Substitutions in a minibinder against a HIT domain-containing protein

The target was a HIT domain-containing protein from Anaerolineae, and the chain used may be only one domain of it. HIT proteins are named for a histidine triad motif, and many act on nucleotides. The binder was an 87-residue minibinder.

Target sequence: MNQKYKSMIYERVDLARKGETKTVISKMDTGWLVLGDNQNIPGYCVFLSDPVVENIHSLEINQRTKFMKEMTIAGEALQKAVGARLINYSILGNADIGLHVHIHPRYEWEDEKFKTKNPFKYYWENVEPIDFDYEKHKDLIIKIKTELERIYK

Starting design: MELSADEILEFLHRFLGEHVLDYSFNPAEISRASWAIHKAVEKMAREGMSFEEIYEDVASQLDSPVARAILDDFMEALREEARRRAQ

The site on the target combined an aromatic patch on helices (F120, Y123, W124), two strand histidines (H100, H102), and loops rich in polar and acidic residues, among them D37, N38, D96, N126, E128 and D131. M8 and R12 lay at one edge. The binder met it with two helices and the loop between them. L16 and V20 on helix 1 lay against W124, F25 in the loop met L92 and F120, and helix 2 supplied P27, A28, I30, S31, R32, W35 and H38. All structures were modelled, and every verdict on binding below came from computation, not from the laboratory.

Trial 1. The substitution was W35K, on helix 2. W35 had lain across the target's N126, V127, E128 and P129. The change was predicted to be severely damaging, and the incumbent stayed. The model gave no reliable placement for K35, so its contacts are unknown. Probably a flexible charged chain could not replace the broad aromatic surface, even with the acidic E128 nearby.

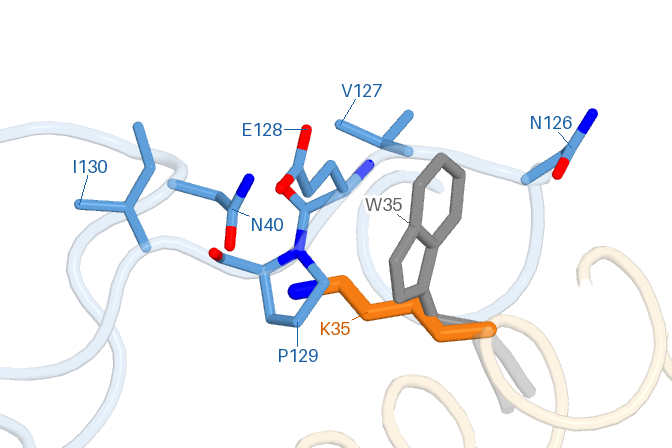
Close-up of W35K laid onto the earlier design's pose, with the old side chain gray, the new one orange, and target residues including N126, V127, E128 and P129 blue. The close-ups each come from a single predicted structure, whose polar contacts are dashed; the discussion ignores those that don't recur across predictions.

Trial 2. Two substitutions came together, H13Y + S31Y. On the incumbent, H13 (helix 1) touched the target's N126 and S31 (helix 2) touched Y123. The pair was expected to reduce affinity, and neither was kept. Neither tyrosine could be placed with confidence. Added bulk may have fitted poorly, but the trial cannot say at which position.

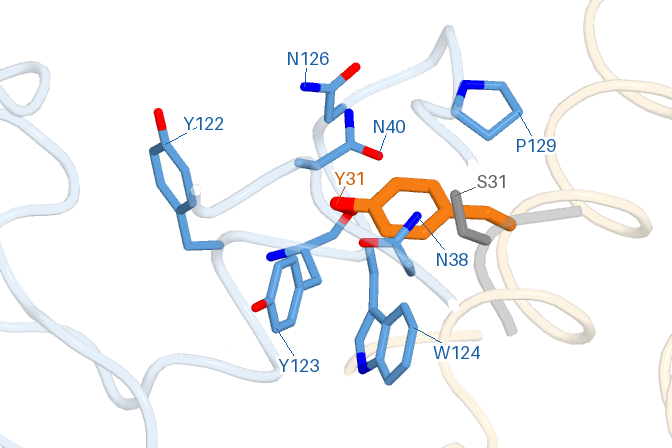
Close-up of S31Y, with target residues including N38, Y123, W124 and P129.

Trial 3. This trial joined S31F + W35Q, both on helix 2. S31 packed against the target's Y123, and W35 covered N126, V127, E128 and P129. A large predicted loss followed, so the incumbent was unchanged. The new contacts were not resolved. The likeliest reason is the loss of the tryptophan's aromatic surface, since glutamine is smaller and polar, though F31 may have contributed.

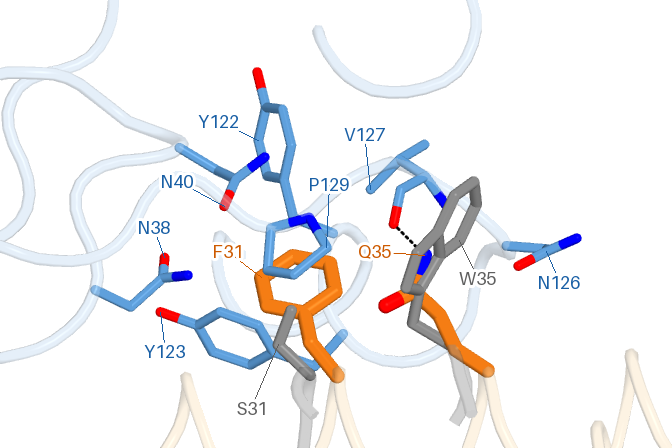
Close-up of S31F + W35Q, with target residues including N38, Y123, N126, V127 and P129.

Trial 4. The substitutions were A28M + I30M, near the start of helix 2. A28 sat against the target's D37, and I30 against Y123. Together they were expected to hurt, and the incumbent held. No dependable pose showed where the methionines went. A long side chain in place of a small alanine may have crowded D37, but I30M could equally have been at fault.

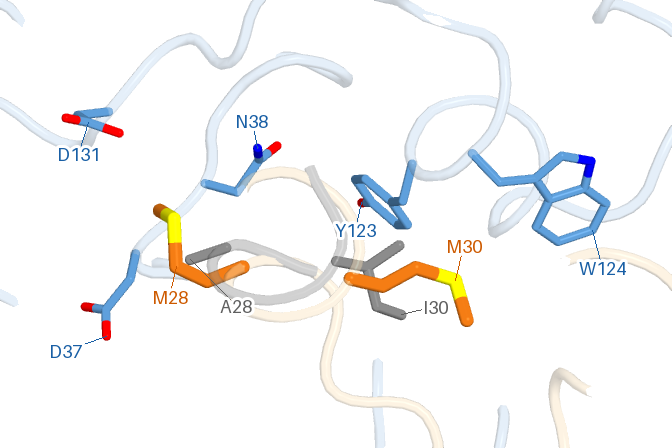
Close-up of A28M + I30M, with target residues including D37, N38, Y123 and W124.

Trial 5. V20N + A28V changed one residue on each helix. V20 packed on the target's W124, and A28 on D37. The predicted result was a loss, and both were dropped. Again the model left the new side chains' contacts uncertain. A polar asparagine facing an aromatic ring is one plausible cause, and the effect of A28V could not be separated from it.

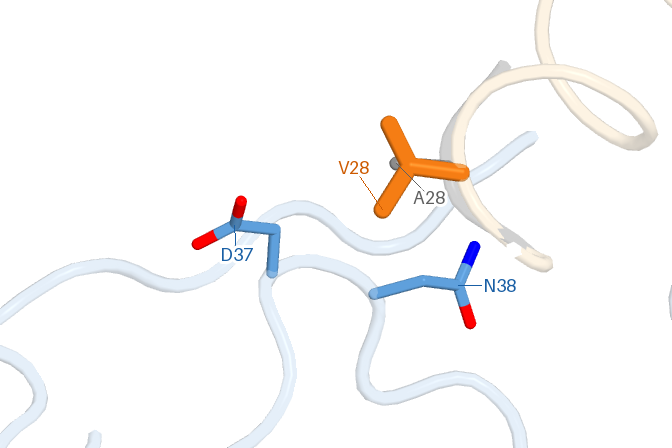
Close-up of A28V, with the target's D37 and N38.

Trial 6. Next came L21M + E42F. L21, on helix 1, only grazed the target's F120, and E42, on helix 2, had no lasting contact. Affinity was predicted to be essentially unchanged, so the incumbent was retained. Neither new residue held a stable contact with the target. Elsewhere, H13 moved from N126 to E125, and P27 gained F120. The neutral result fits two positions that contributed little at that stage.

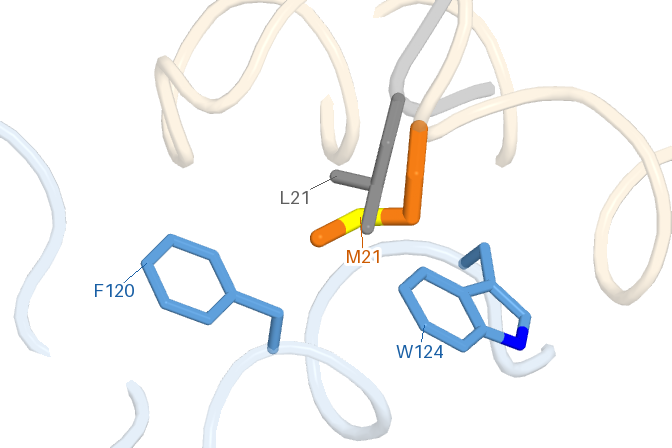
Close-up of L21M, with the target's F120 and W124.

Trial 7. P27L + W35K paired a new change with one seen before. P27, which opens helix 2, packed on the target's N38, Y44 and Y123, while W35 covered N126 through P129. The pair was predicted to be heavily damaging, and the incumbent remained. The pose was too uncertain to give contacts. W35K alone had already been predicted to cost a great deal, so it could account for the loss, and the effect of P27L stays open.

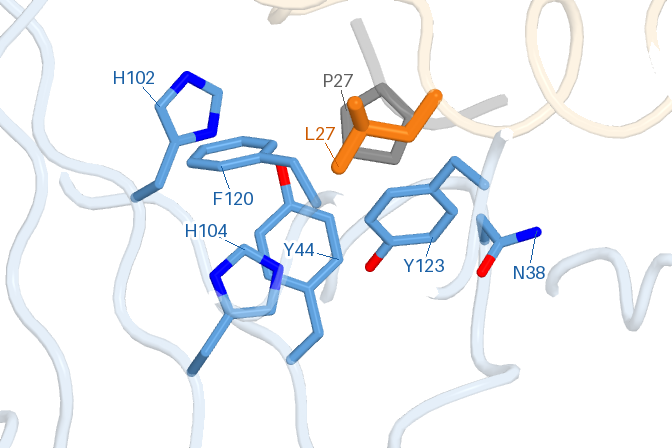
Close-up of P27L, with target residues including N38, Y44, F120 and Y123.

Trial 8. A single substitution, I30L, exchanged one nonpolar side chain for another of equal size. I30 packed on the target's Y123. The change was expected to enhance affinity, and I30L was carried into the new incumbent. L30 kept the contact with Y123. Around it, S24 reached F120, F25 shifted from F120 to D96, E42 formed a hydrogen bond to N126, and H13 let go of N126. The contact at position 30 itself does not explain the gain.

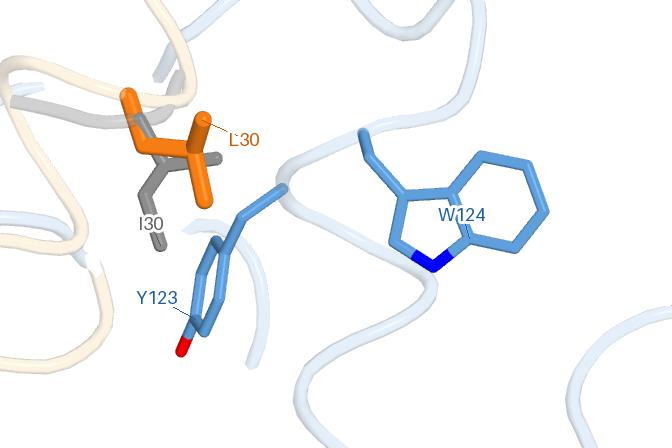
Close-up of I30L, with the target's Y123 and W124.

Trial 9. H13Q + N26D were tried together. On the new incumbent, H13 made only slight contact with the target's W124, and the loop residue N26 made similarly light contact with M8 and R12. The pair was predicted to be advantageous, and both substitutions were kept. Q13 now packed firmly on W124, while D26 still only brushed M8. The firmer contact by Q13 may have helped, but the two changes were never separated.

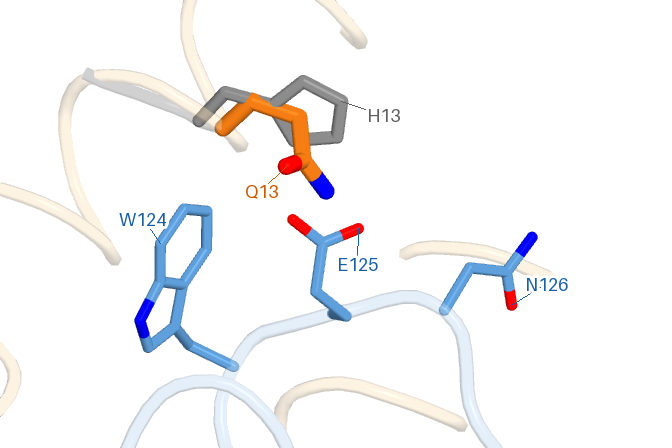
Close-up of H13Q, with the target's W124, E125 and N126.

Trial 10. A28S tested position 28 alone. A28 packed on the target's D37 and N38. A predicted loss resulted, and alanine was retained. S28 held D37 but dropped N38. Nearby, S31 gained P129, while F25 lost its packing on M8 and its backbone hydrogen bond to R12. The added hydroxyl probably brought polarity without reward, as S28 showed no hydrogen bond to the target.

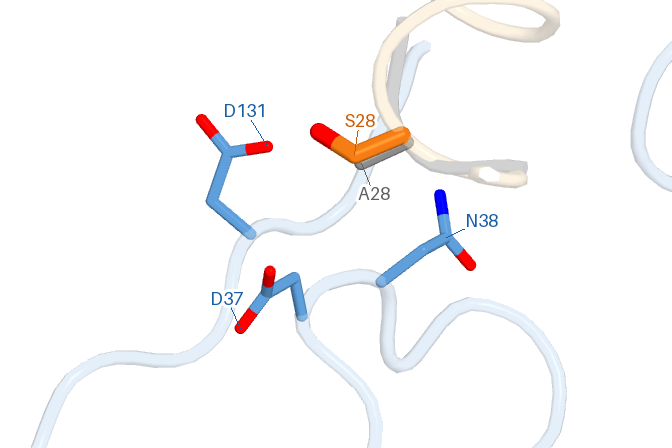
Close-up of A28S, with the target's D37, N38 and D131.

Trial 11. S31G removed the side chain of S31, which packed on the target's Y123. This was expected to reduce affinity greatly, and the incumbent kept its serine. G31 made only marginal contact with Y123 and P129, and a new contact between D26 and M8 did not make up for it. The missing side chain is the likely reason.

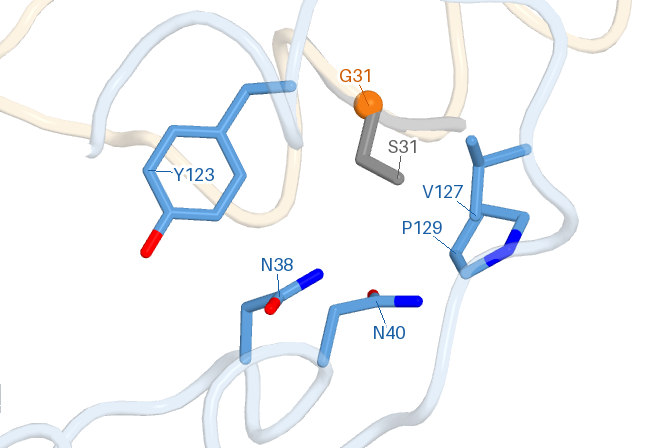
Close-up of S31G, with target residues including N38, Y123, V127 and P129.

Trial 12. L16R + L30T put polar side chains at two nonpolar positions. L16 packed on the target's W124, and L30 on Y123. The pair was expected to hurt, so both leucines stayed. Yet R16 still packed on W124 and formed hydrogen bonds to its backbone and to N126, and T30 touched both Y123 and W124. Q13 lost W124, and E42 lost its hydrogen bond to N126. The contacts alone do not account for the result. Less nonpolar surface against the aromatic patch is a possible cause.

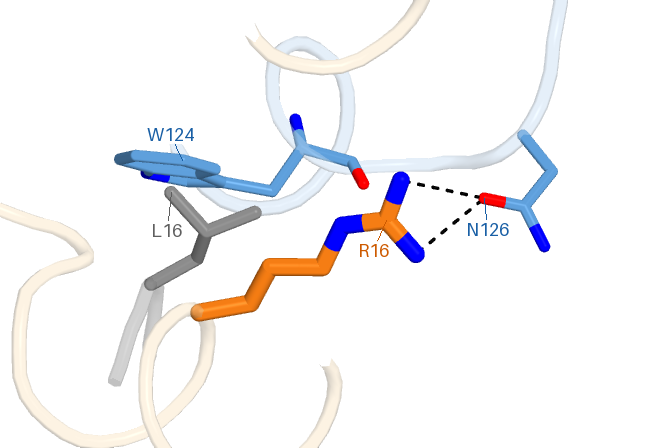
Close-up of L16R, with the target's W124 and N126.

Trial 13. F25D replaced an aromatic loop residue with an acidic one. F25 packed on the target's Y5, M8, A95 and D96, and its backbone hydrogen-bonded to R12. The outcome was a predicted gain, and F25D joined the incumbent. The side chain of D25 formed hydrogen bonds to H100, H102 and the backbone of G93, and the residue also packed on L92, D96 and H102. Its backbone hydrogen-bonded to D96, whose like charge lay close by, a probable cost. A small acidic group likely suited the histidines better than a phenyl ring.

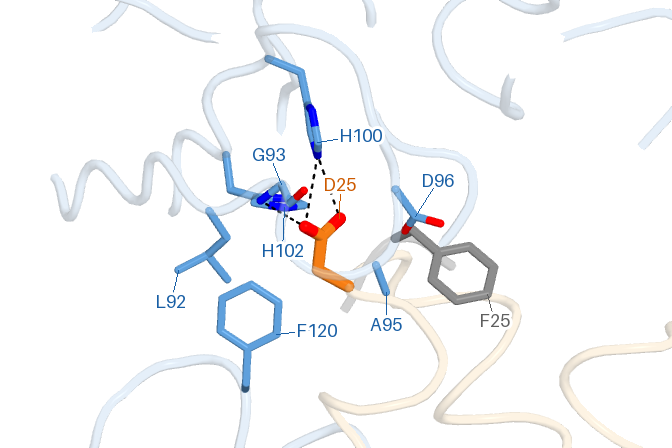
Close-up of F25D, with target residues including L92, G93, D96, H100 and H102.

Trial 14. E29S + L30I changed neighbors on helix 2. E29 lightly touched the target's M8, and L30 lightly touched Y123. Little net effect on affinity was predicted, and the incumbent was left as it was. S29 remained at the margin of M8, while I30 packed more firmly on Y123. H38 lost E125, as the backbones of D25 and D26 gained hydrogen bonds to H102 and D96. These mixed shifts may have offset one another.

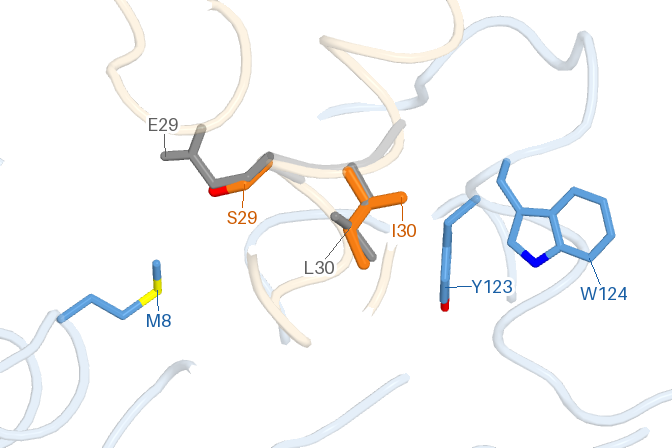
Close-up of L30I + E29S, with the target's M8, Y123 and W124.

Trial 15. G17P + E42Q altered one residue on each helix. G17 just met the target's W124, and E42 hydrogen-bonded to N126. Together they were expected to help, and both entered the incumbent. P17 packed on W124, joined there by L21, whereas Q42 kept only a faint contact with N126. The side chain of S34 now hydrogen-bonded to the backbone of Y123 instead of those of W124 and E125. More nonpolar surface on W124 is a reasonable explanation, though E42Q may have mattered too.

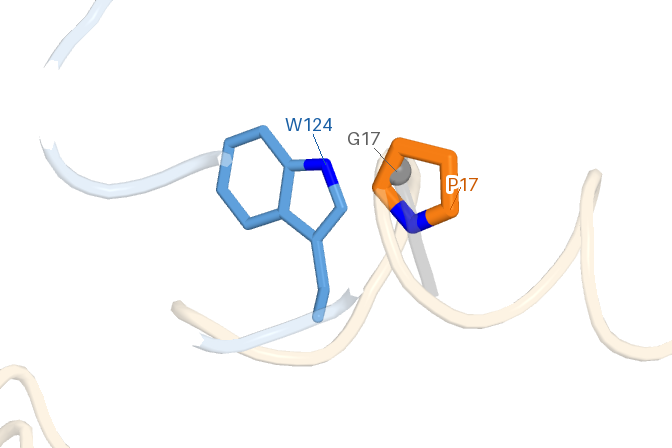
Close-up of G17P, with the target's W124.

Trial 16. D25S returned to the loop position. D25 hydrogen-bonded through its side chain to the target's H100, H102 and the backbone of G93, and through its own backbone to D96 and H102. The substitution was predicted to be very damaging, and aspartate stayed. S25 kept hydrogen bonds to D96 and H102 but lost those to H100 and G93, along with the packing on L92. Serine has no negative charge to offer the histidines, which probably explains much of the loss.

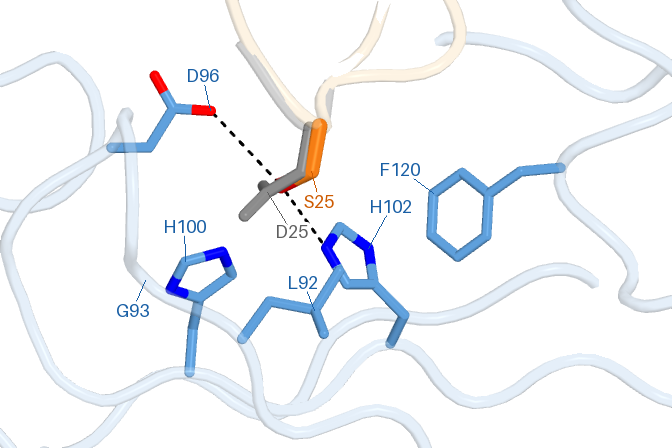
Close-up of D25S, with target residues including L92, G93, D96, H100 and H102.

Trial 17. H38L replaced a polar aromatic residue on helix 2 with a nonpolar one. H38 packed on the target's E125 and N126. A large predicted loss followed, and the incumbent kept H38. L38 touched N126 but not E125. P17 and L21 came away from W124, and S31 lost a hydrogen bond to N38, despite new contacts from L21 to L92 and L30 to W124. A greasy side chain was probably a poor match for this polar, acidic edge.

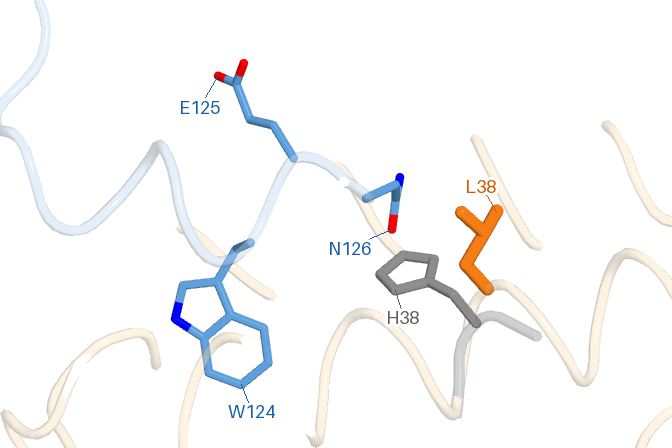
Close-up of H38L, with the target's W124, E125 and N126.

The overall best was therefore the incumbent from trial 15, carrying H13Q, G17P, F25D, N26D, I30L and E42Q. It was predicted to bind far better than the starting design.

Final design: MELSADEILEFLQRFLPEHVLDYSDDPAELSRASWAIHKAVQKMAREGMSFEEIYEDVASQLDSPVARAILDDFMEALREEARRRAQ

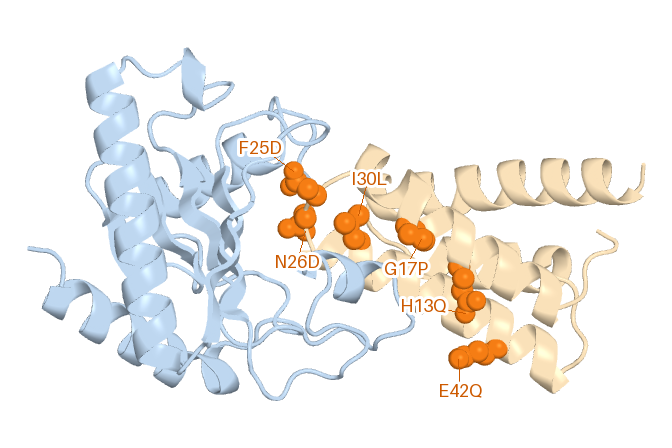
The whole final complex, with the target pale blue, the binder pale orange, and the side chains that differ from the start shown as orange spheres.

What this target wants from a binder, as far as the predictions go, is a different chemistry at each part of the site. Against the target's N126 to P129, they favored a broad aromatic at position 35: lysine alone was costly, and glutamine fared badly in a pair. Facing H100 and H102, they favored a small acidic residue at 25, over both phenylalanine and serine. Around W124, nonpolar side chains at 16, 17, 20 and 21 carried the contact, though the evidence for 16, 17 and 20 came only from paired changes.

On helix 2, position 28 favored alanine, with serine worse alone and valine and methionine worse in pairs. Position 31 favored serine: glycine was too little, and tyrosine and phenylalanine did poorly in company. Position 30 favored a nonpolar residue; leucine improved on isoleucine once, but a later return to isoleucine, alongside E29S, was neutral. Position 38 favored histidine over leucine beside E125 and N126. In the final model, R32 also paired with D131 and D26 with R12, opposite charges worth keeping, although R32 was never varied. The predictions advise against stripping the aromatic from 35, removing the acid from 25, or placing a greasy residue at 38.